The target is a peptidase A2 domain-containing protein from Sphingomonadales.

Target sequence: MLVQRCALDQHRLVIPVSVSKPSFDSGTFMGHFSQERHRALVDTGAQRTVVSRTVIAEQNLFRTGHMEFSGLHGPQTHSRYLAAIGIWAHRVDSNAASASLAGTELSIFAIETPFEVVDMDDNLNFDLILGFDVLKQFSFKFDHQDKEFEMVVKP

Starting minibinder: QLSPEDRAEMIKWLKPMLEILEKKAAQGSPKARKLIKKLRRFLKDVMENGTIVAEAFIDFAKDFKKLIQ

All structures and effects of sequence changes come from computational prediction, not measurement.

The binder mutant with Asp6 to Leu and Glu9 to Ile is predicted to bind far less avidly than its parent, the starting design. Both acids sit in helix 1 and form salt bridges with target Lys21. Their hydrophobic replacements still touch target Phe62 but cannot pair with the lysine, which probably contributes to the loss. The parent stays.

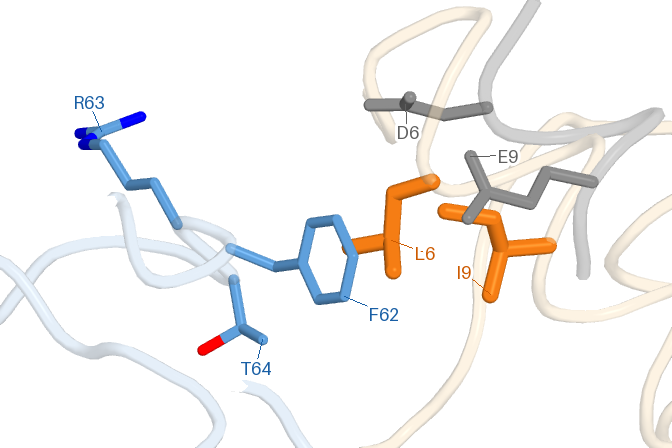
Asp6 to Leu and Glu9 to Ile near target Phe62, Arg63 and Thr64, with the old binder laid onto the new pose (old side chains gray, new orange, target blue). Dashes in these pictures mark polar contacts in a single prediction; a bond that most other predictions lack is treated as absent in the text.

With Asp6 to Gln and Trp13 to Leu, the binder is expected to grip more tightly. Gln6 trades the salt bridge for hydrogen bonds to target Asn60 and the backbone of Asn60 and Leu61. Leu13, also in helix 1, stays against target Pro22, Ser23 and Phe24, so this loop apparently does not need tryptophan's bulk or hydrogen bond. This mutant becomes the parent.

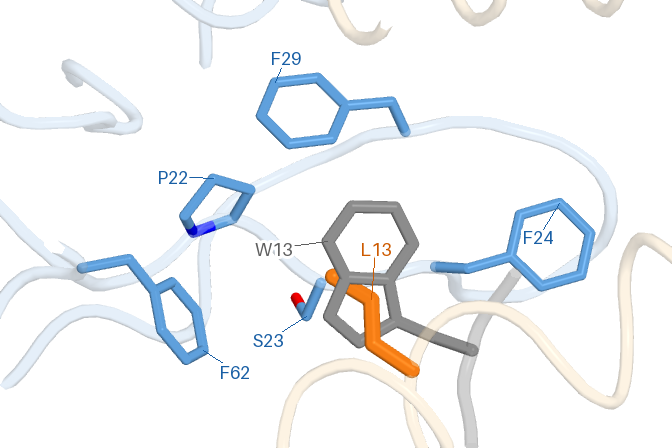
Trp13 to Leu beside target Pro22, Ser23, Phe24, Phe29 and Phe62.

Gln6 to Asn and Phe64 to Ile on the binder: predicted binding is up on the parent. The shorter amide keeps glutamine's hydrogen bonds and also reaches target Lys21, which loses its salt bridge to binder Glu9. In helix 3, Ile64 takes over the contact with target Phe24. Either replacement could supply the gain, and both carry forward.

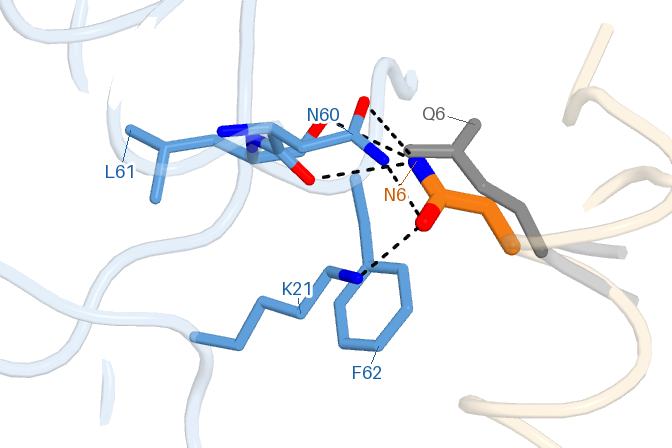
Gln6 to Asn with target Lys21, Asn60, Leu61 and Phe62.

The Leu2 to Phe, Gln69 to Tyr mutant is expected to bind about as the parent does. Near the binder's N-terminus, Phe2 rests against target Phe62 as leucine did, while the C-terminal replacement loses only a glancing contact with target Glu112. Neither is kept.

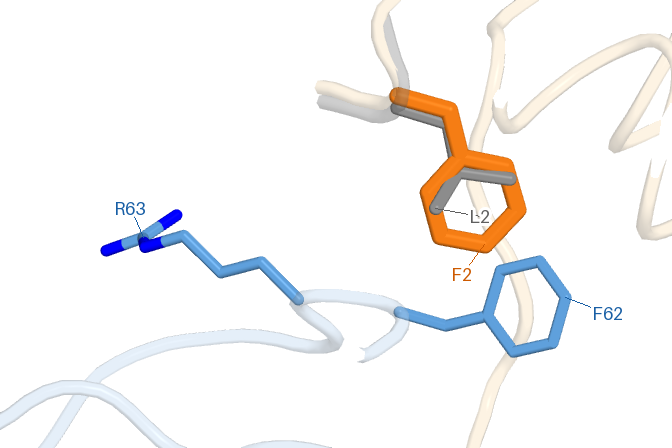
Leu2 to Phe beside target Phe62 and Arg63.

The Asn6 to Ser, Lys62 to Tyr form has a weaker predicted grip and is dropped. Ser6 still touches target Phe62 but loses the hydrogen bonds to Lys21, Asn60 and Leu61, and plausibly offers too little surface to compensate. Binder Tyr62, in helix 3, finds no lasting partner where lysine grazed target Thr113.

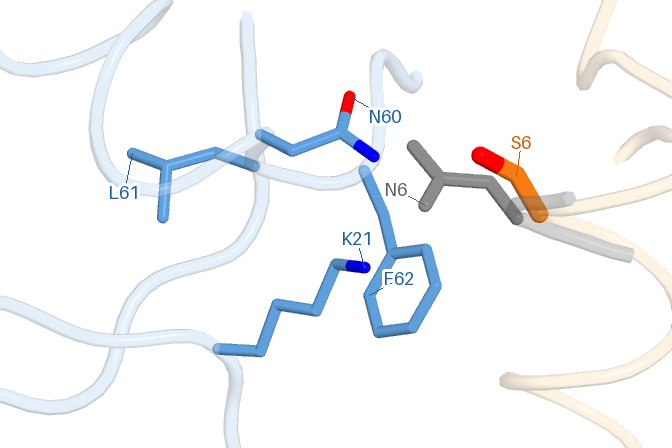
Asn6 to Ser with target Lys21, Asn60, Leu61 and Phe62.

Glu9 to Ala, Ile52 to Val, Ala54 to Gln and Ile68 to Leu on the binder: computed binding is down. Gln54, in helix 3, adds a hydrogen bond to target Thr64, and the other new side chains all touch the target. However, binder Phe57 leaves target Phe29, and binder Lys65 loses its salt bridge to target Glu112. Bulk at position 54 may disturb how the helix sits. The parent stays.

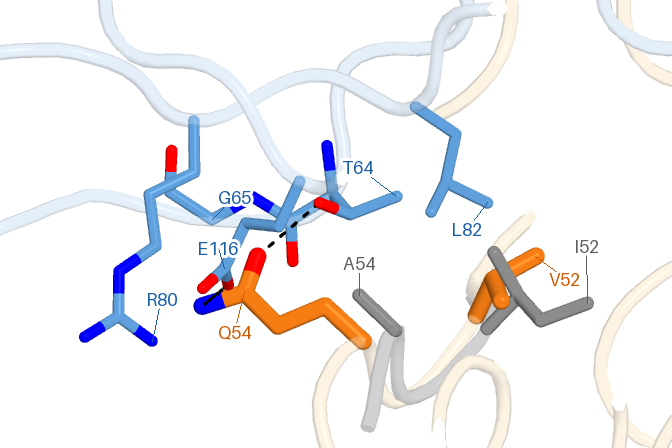
Ala54 to Gln and Ile52 to Val near target Thr64, Arg80, Leu82 and Glu116.

The mutant with Leu2 to Gln, Ala54 to Gln, Phe57 to Gln and Ile68 to Val is predicted to bind far less avidly and is discarded. Binder Phe57 lay against target Phe29, Leu82 and Pro114, whereas Gln57 hydrogen-bonds to target Arg48. The binder shifts, and its Ile58 leaves target Leu82, Pro114 and Phe115. A polar residue probably suits this hydrophobic patch poorly, though the other replacements may contribute.

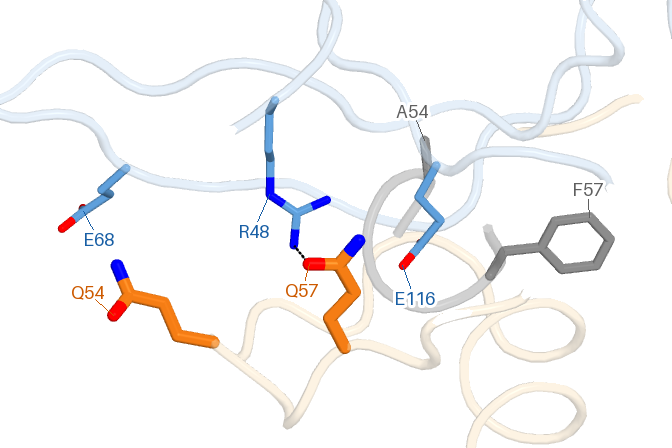
Phe57 to Gln and Ala54 to Gln near target Arg48, Glu68 and Glu116, with the old binder laid onto the new pose.

With Leu2 to Tyr and Ala61 to Val, the modelled grip is looser. Tyr2 reaches target Arg63 as well as Phe62, and Val61 keeps alanine's contacts with target Phe29 and Pro114. Binder Met17 and Phe57 both lose target Phe29, however, which may outweigh the added contact. Neither replacement is kept.

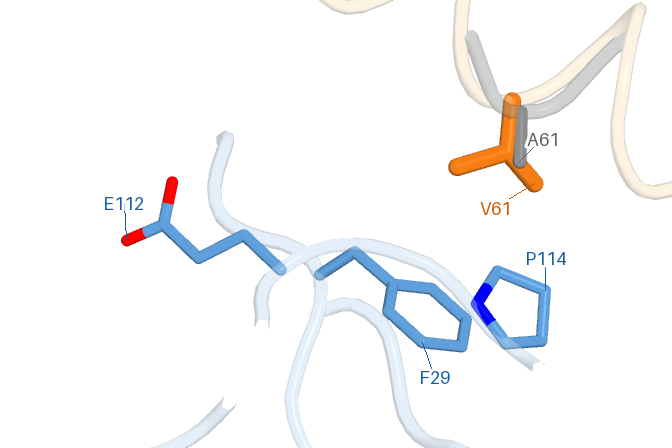
Ala61 to Val beside target Phe29, Glu112 and Pro114.

Ile52 to Phe and Ala54 to His on the binder: predicted binding falls. Phe52, in the loop before helix 3, settles against target Thr64 and Leu82, and His54 hydrogen-bonds to target Arg80 and Glu116. Meanwhile binder Ile58 loses target Leu82 and Glu116, suggesting that the larger side chains gain contacts at a neighbour's expense. The parent stays.

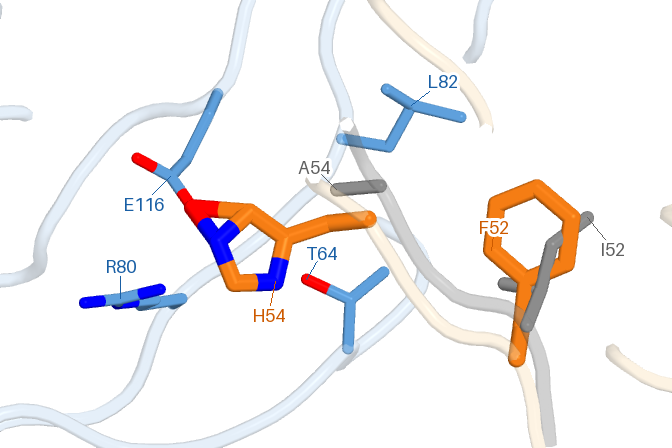
Ala54 to His and Ile52 to Phe with target Thr64, Arg80, Leu82 and Glu116.

The mutant with Leu2 to Tyr, Glu5 to Asp, Glu9 to Leu and Leu13 to Ile is expected to bind far less avidly. Binder positions 2 and 9 let go of target Phe62, and Asp5 loses a faint contact with target Asn60. Ile13 keeps target Pro22 but loses Ser23, Phe24 and Phe29, perhaps because it branches closer to the backbone than leucine. Binder Asn6 also loses its bonds to target Lys21 and Asn60. Nothing carries forward.

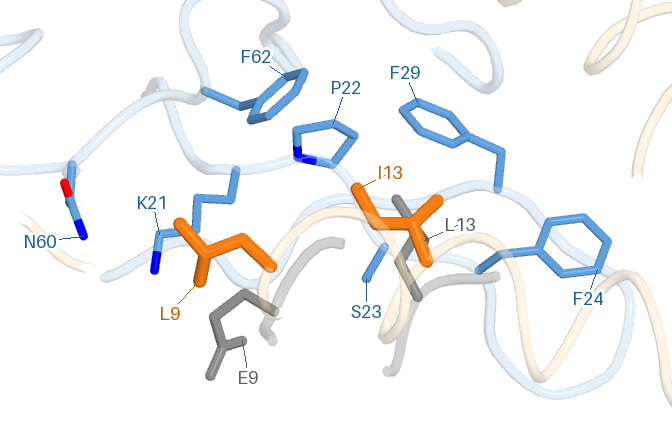
Leu13 to Ile and Glu9 to Leu near target Lys21, Pro22, Phe24, Phe29 and Phe62.

The Asn6 to Leu, Ala61 to Val form is predicted to grip about as tightly as the parent, which stays. Leu6 gives up the hydrogen bonds but lies against target Asn60 and Phe62, so close packing may substitute for them. Val61 again meets target Phe29 and Pro114. This hints that the earlier losses involving Leu6 or Val61 depended on the accompanying replacements or the parent.

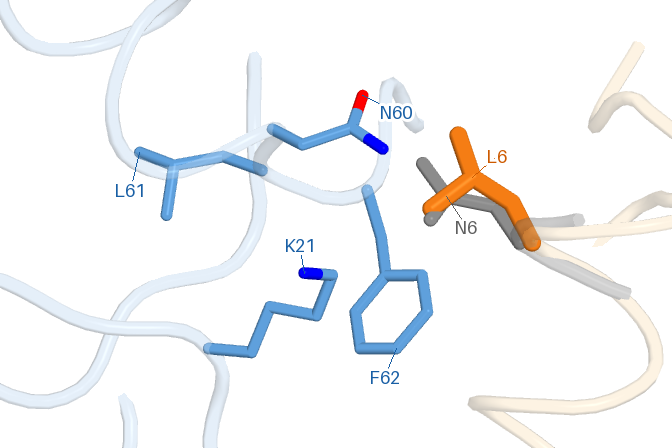
Asn6 to Leu with target Lys21, Asn60, Leu61 and Phe62.

Pro16 to Ala, Val53 to Asp, Ala54 to Gly and Ile68 to Leu on the binder: computed binding is up. Gly54 only skims target Thr64, Leu82 and Glu116, while farther along helix 3, Leu68 gains target Phe24 and Ile64 gains target Phe29. Ala16 hardly meets the target but may steady helix 1 better than proline, and Asp53 makes no lasting contact. The credit cannot be divided, and this mutant becomes the parent.

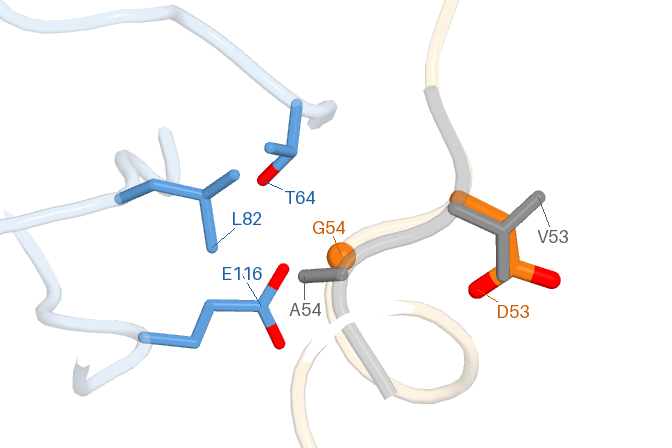
Ala54 to Gly and Val53 to Asp near target Thr64, Leu82 and Glu116.

The Ser3 to Thr, Lys37 to Val mutant is expected to bind much as the parent does. These binder positions, in the N-terminal loop and helix 2, make no persistent target contact before or after. The parent stays.

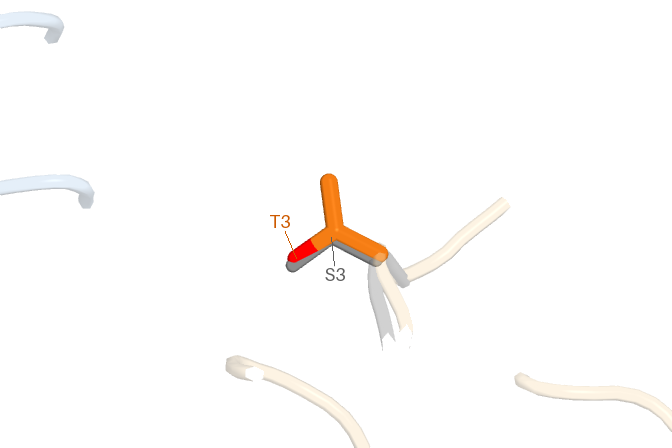
Ser3 to Thr, with no target residue close enough to draw.

With Ile58 to Val and Lys66 to Glu, the predicted grip is about as tight. The shorter Val58 keeps target Phe115 but loses Leu82 and Pro114, and binder position 66 stays off the interface. The contacts do not explain why this trimming is tolerated. Neither replacement is kept.

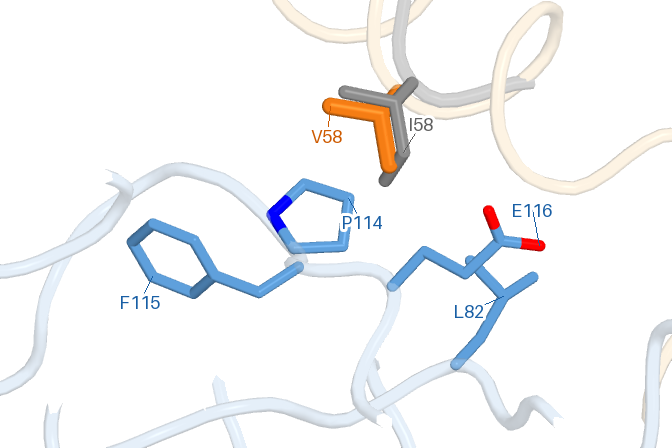
Ile58 to Val beside target Leu82, Pro114, Phe115 and Glu116.

Gly54 to Ala and Phe57 to Tyr on the binder: modelled binding is down. Ala54 restores closer contact with target Thr64, Leu82 and Glu116, and Tyr57 stays against target Leu82 and Pro114. The added methyl may hinder the helix's fit, or the hydroxyl may be costly in nonpolar surroundings. The parent stays.

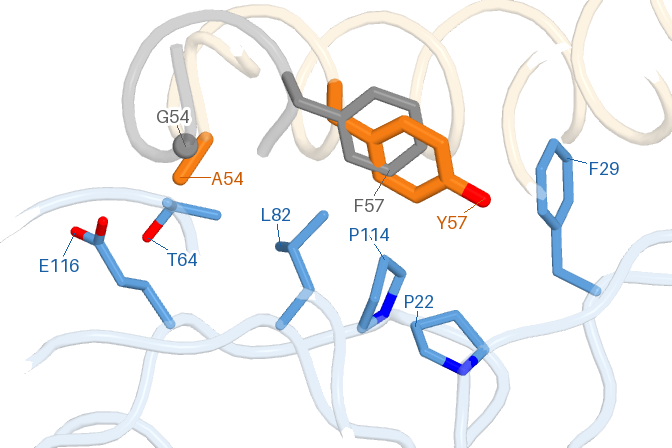
Phe57 to Tyr and Gly54 to Ala near target Phe29, Thr64, Leu82, Pro114 and Glu116.

The Leu2 to Ile, Ile58 to Met mutant is predicted to bind less avidly and is dropped. Ile2 leaves target Phe62 and merely brushes Arg63, while Met58 exchanges target Leu82 for Glu116. Since Val58 also lost Leu82 without evident cost, the lost Phe62 contact or methionine's flexibility is the likelier cause.

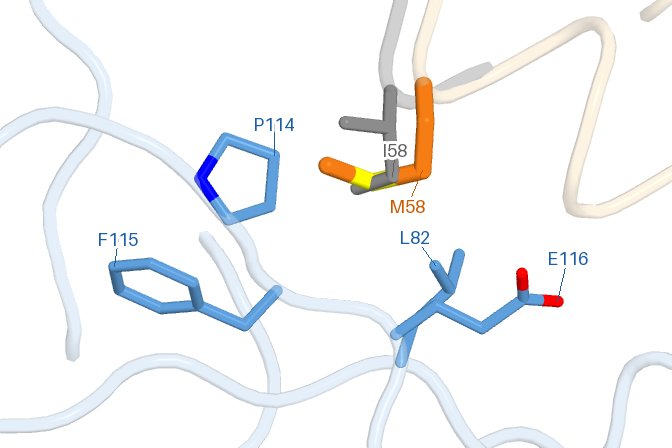
Ile58 to Met beside target Leu82, Pro114, Phe115 and Glu116.

The best design is the last parent: QLSPENRAEMIKLLKAMLEILEKKAAQGSPKARKLIKKLRRFLKDVMENGTIDGEAFIDFAKDIKKLLQ

It carries Asp6 to Asn, Trp13 to Leu, Pro16 to Ala, Val53 to Asp, Ala54 to Gly, Phe64 to Ile and Ile68 to Leu. Its interface is modelled with confidence, and its predicted binding is far better than the starting design's.

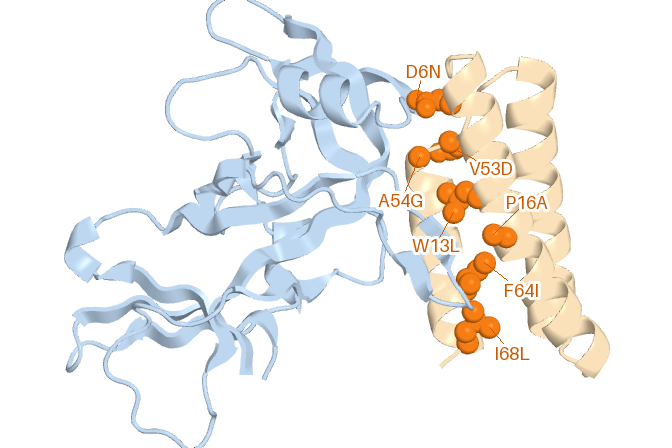
The whole final complex, with the target pale blue, the binder pale orange and side chains that differ from the start as orange spheres.

The predictions favor a binder that covers the target's hydrophobic surface, mostly with medium-sized nonpolar side chains. Binder Leu13, Met17, Ile20, Ile64 and Leu68 gather around target Phe24, with Met17 and Ile64 also reaching Phe29. Binder Phe57, Ile58 and Ala61 cover the patch around target Leu82 and Pro114, and valine appears tolerable at 58. Binder Leu2, Glu9 and Met10 meet target Phe62. Beside them, position 6 favors an amide that hydrogen-bonds to the target's Asn60 loop, although leucine can serve in one combination.

Position 54 fares best when small, even though larger residues can add hydrogen bonds. The predictions disfavor mutants with Gln or Tyr at binder position 57, Ser at 6, Ile at 13, Tyr or Ile at 2, or a nonpolar residue at 9. Every replacement comes in combination with others, so each preference remains an inference.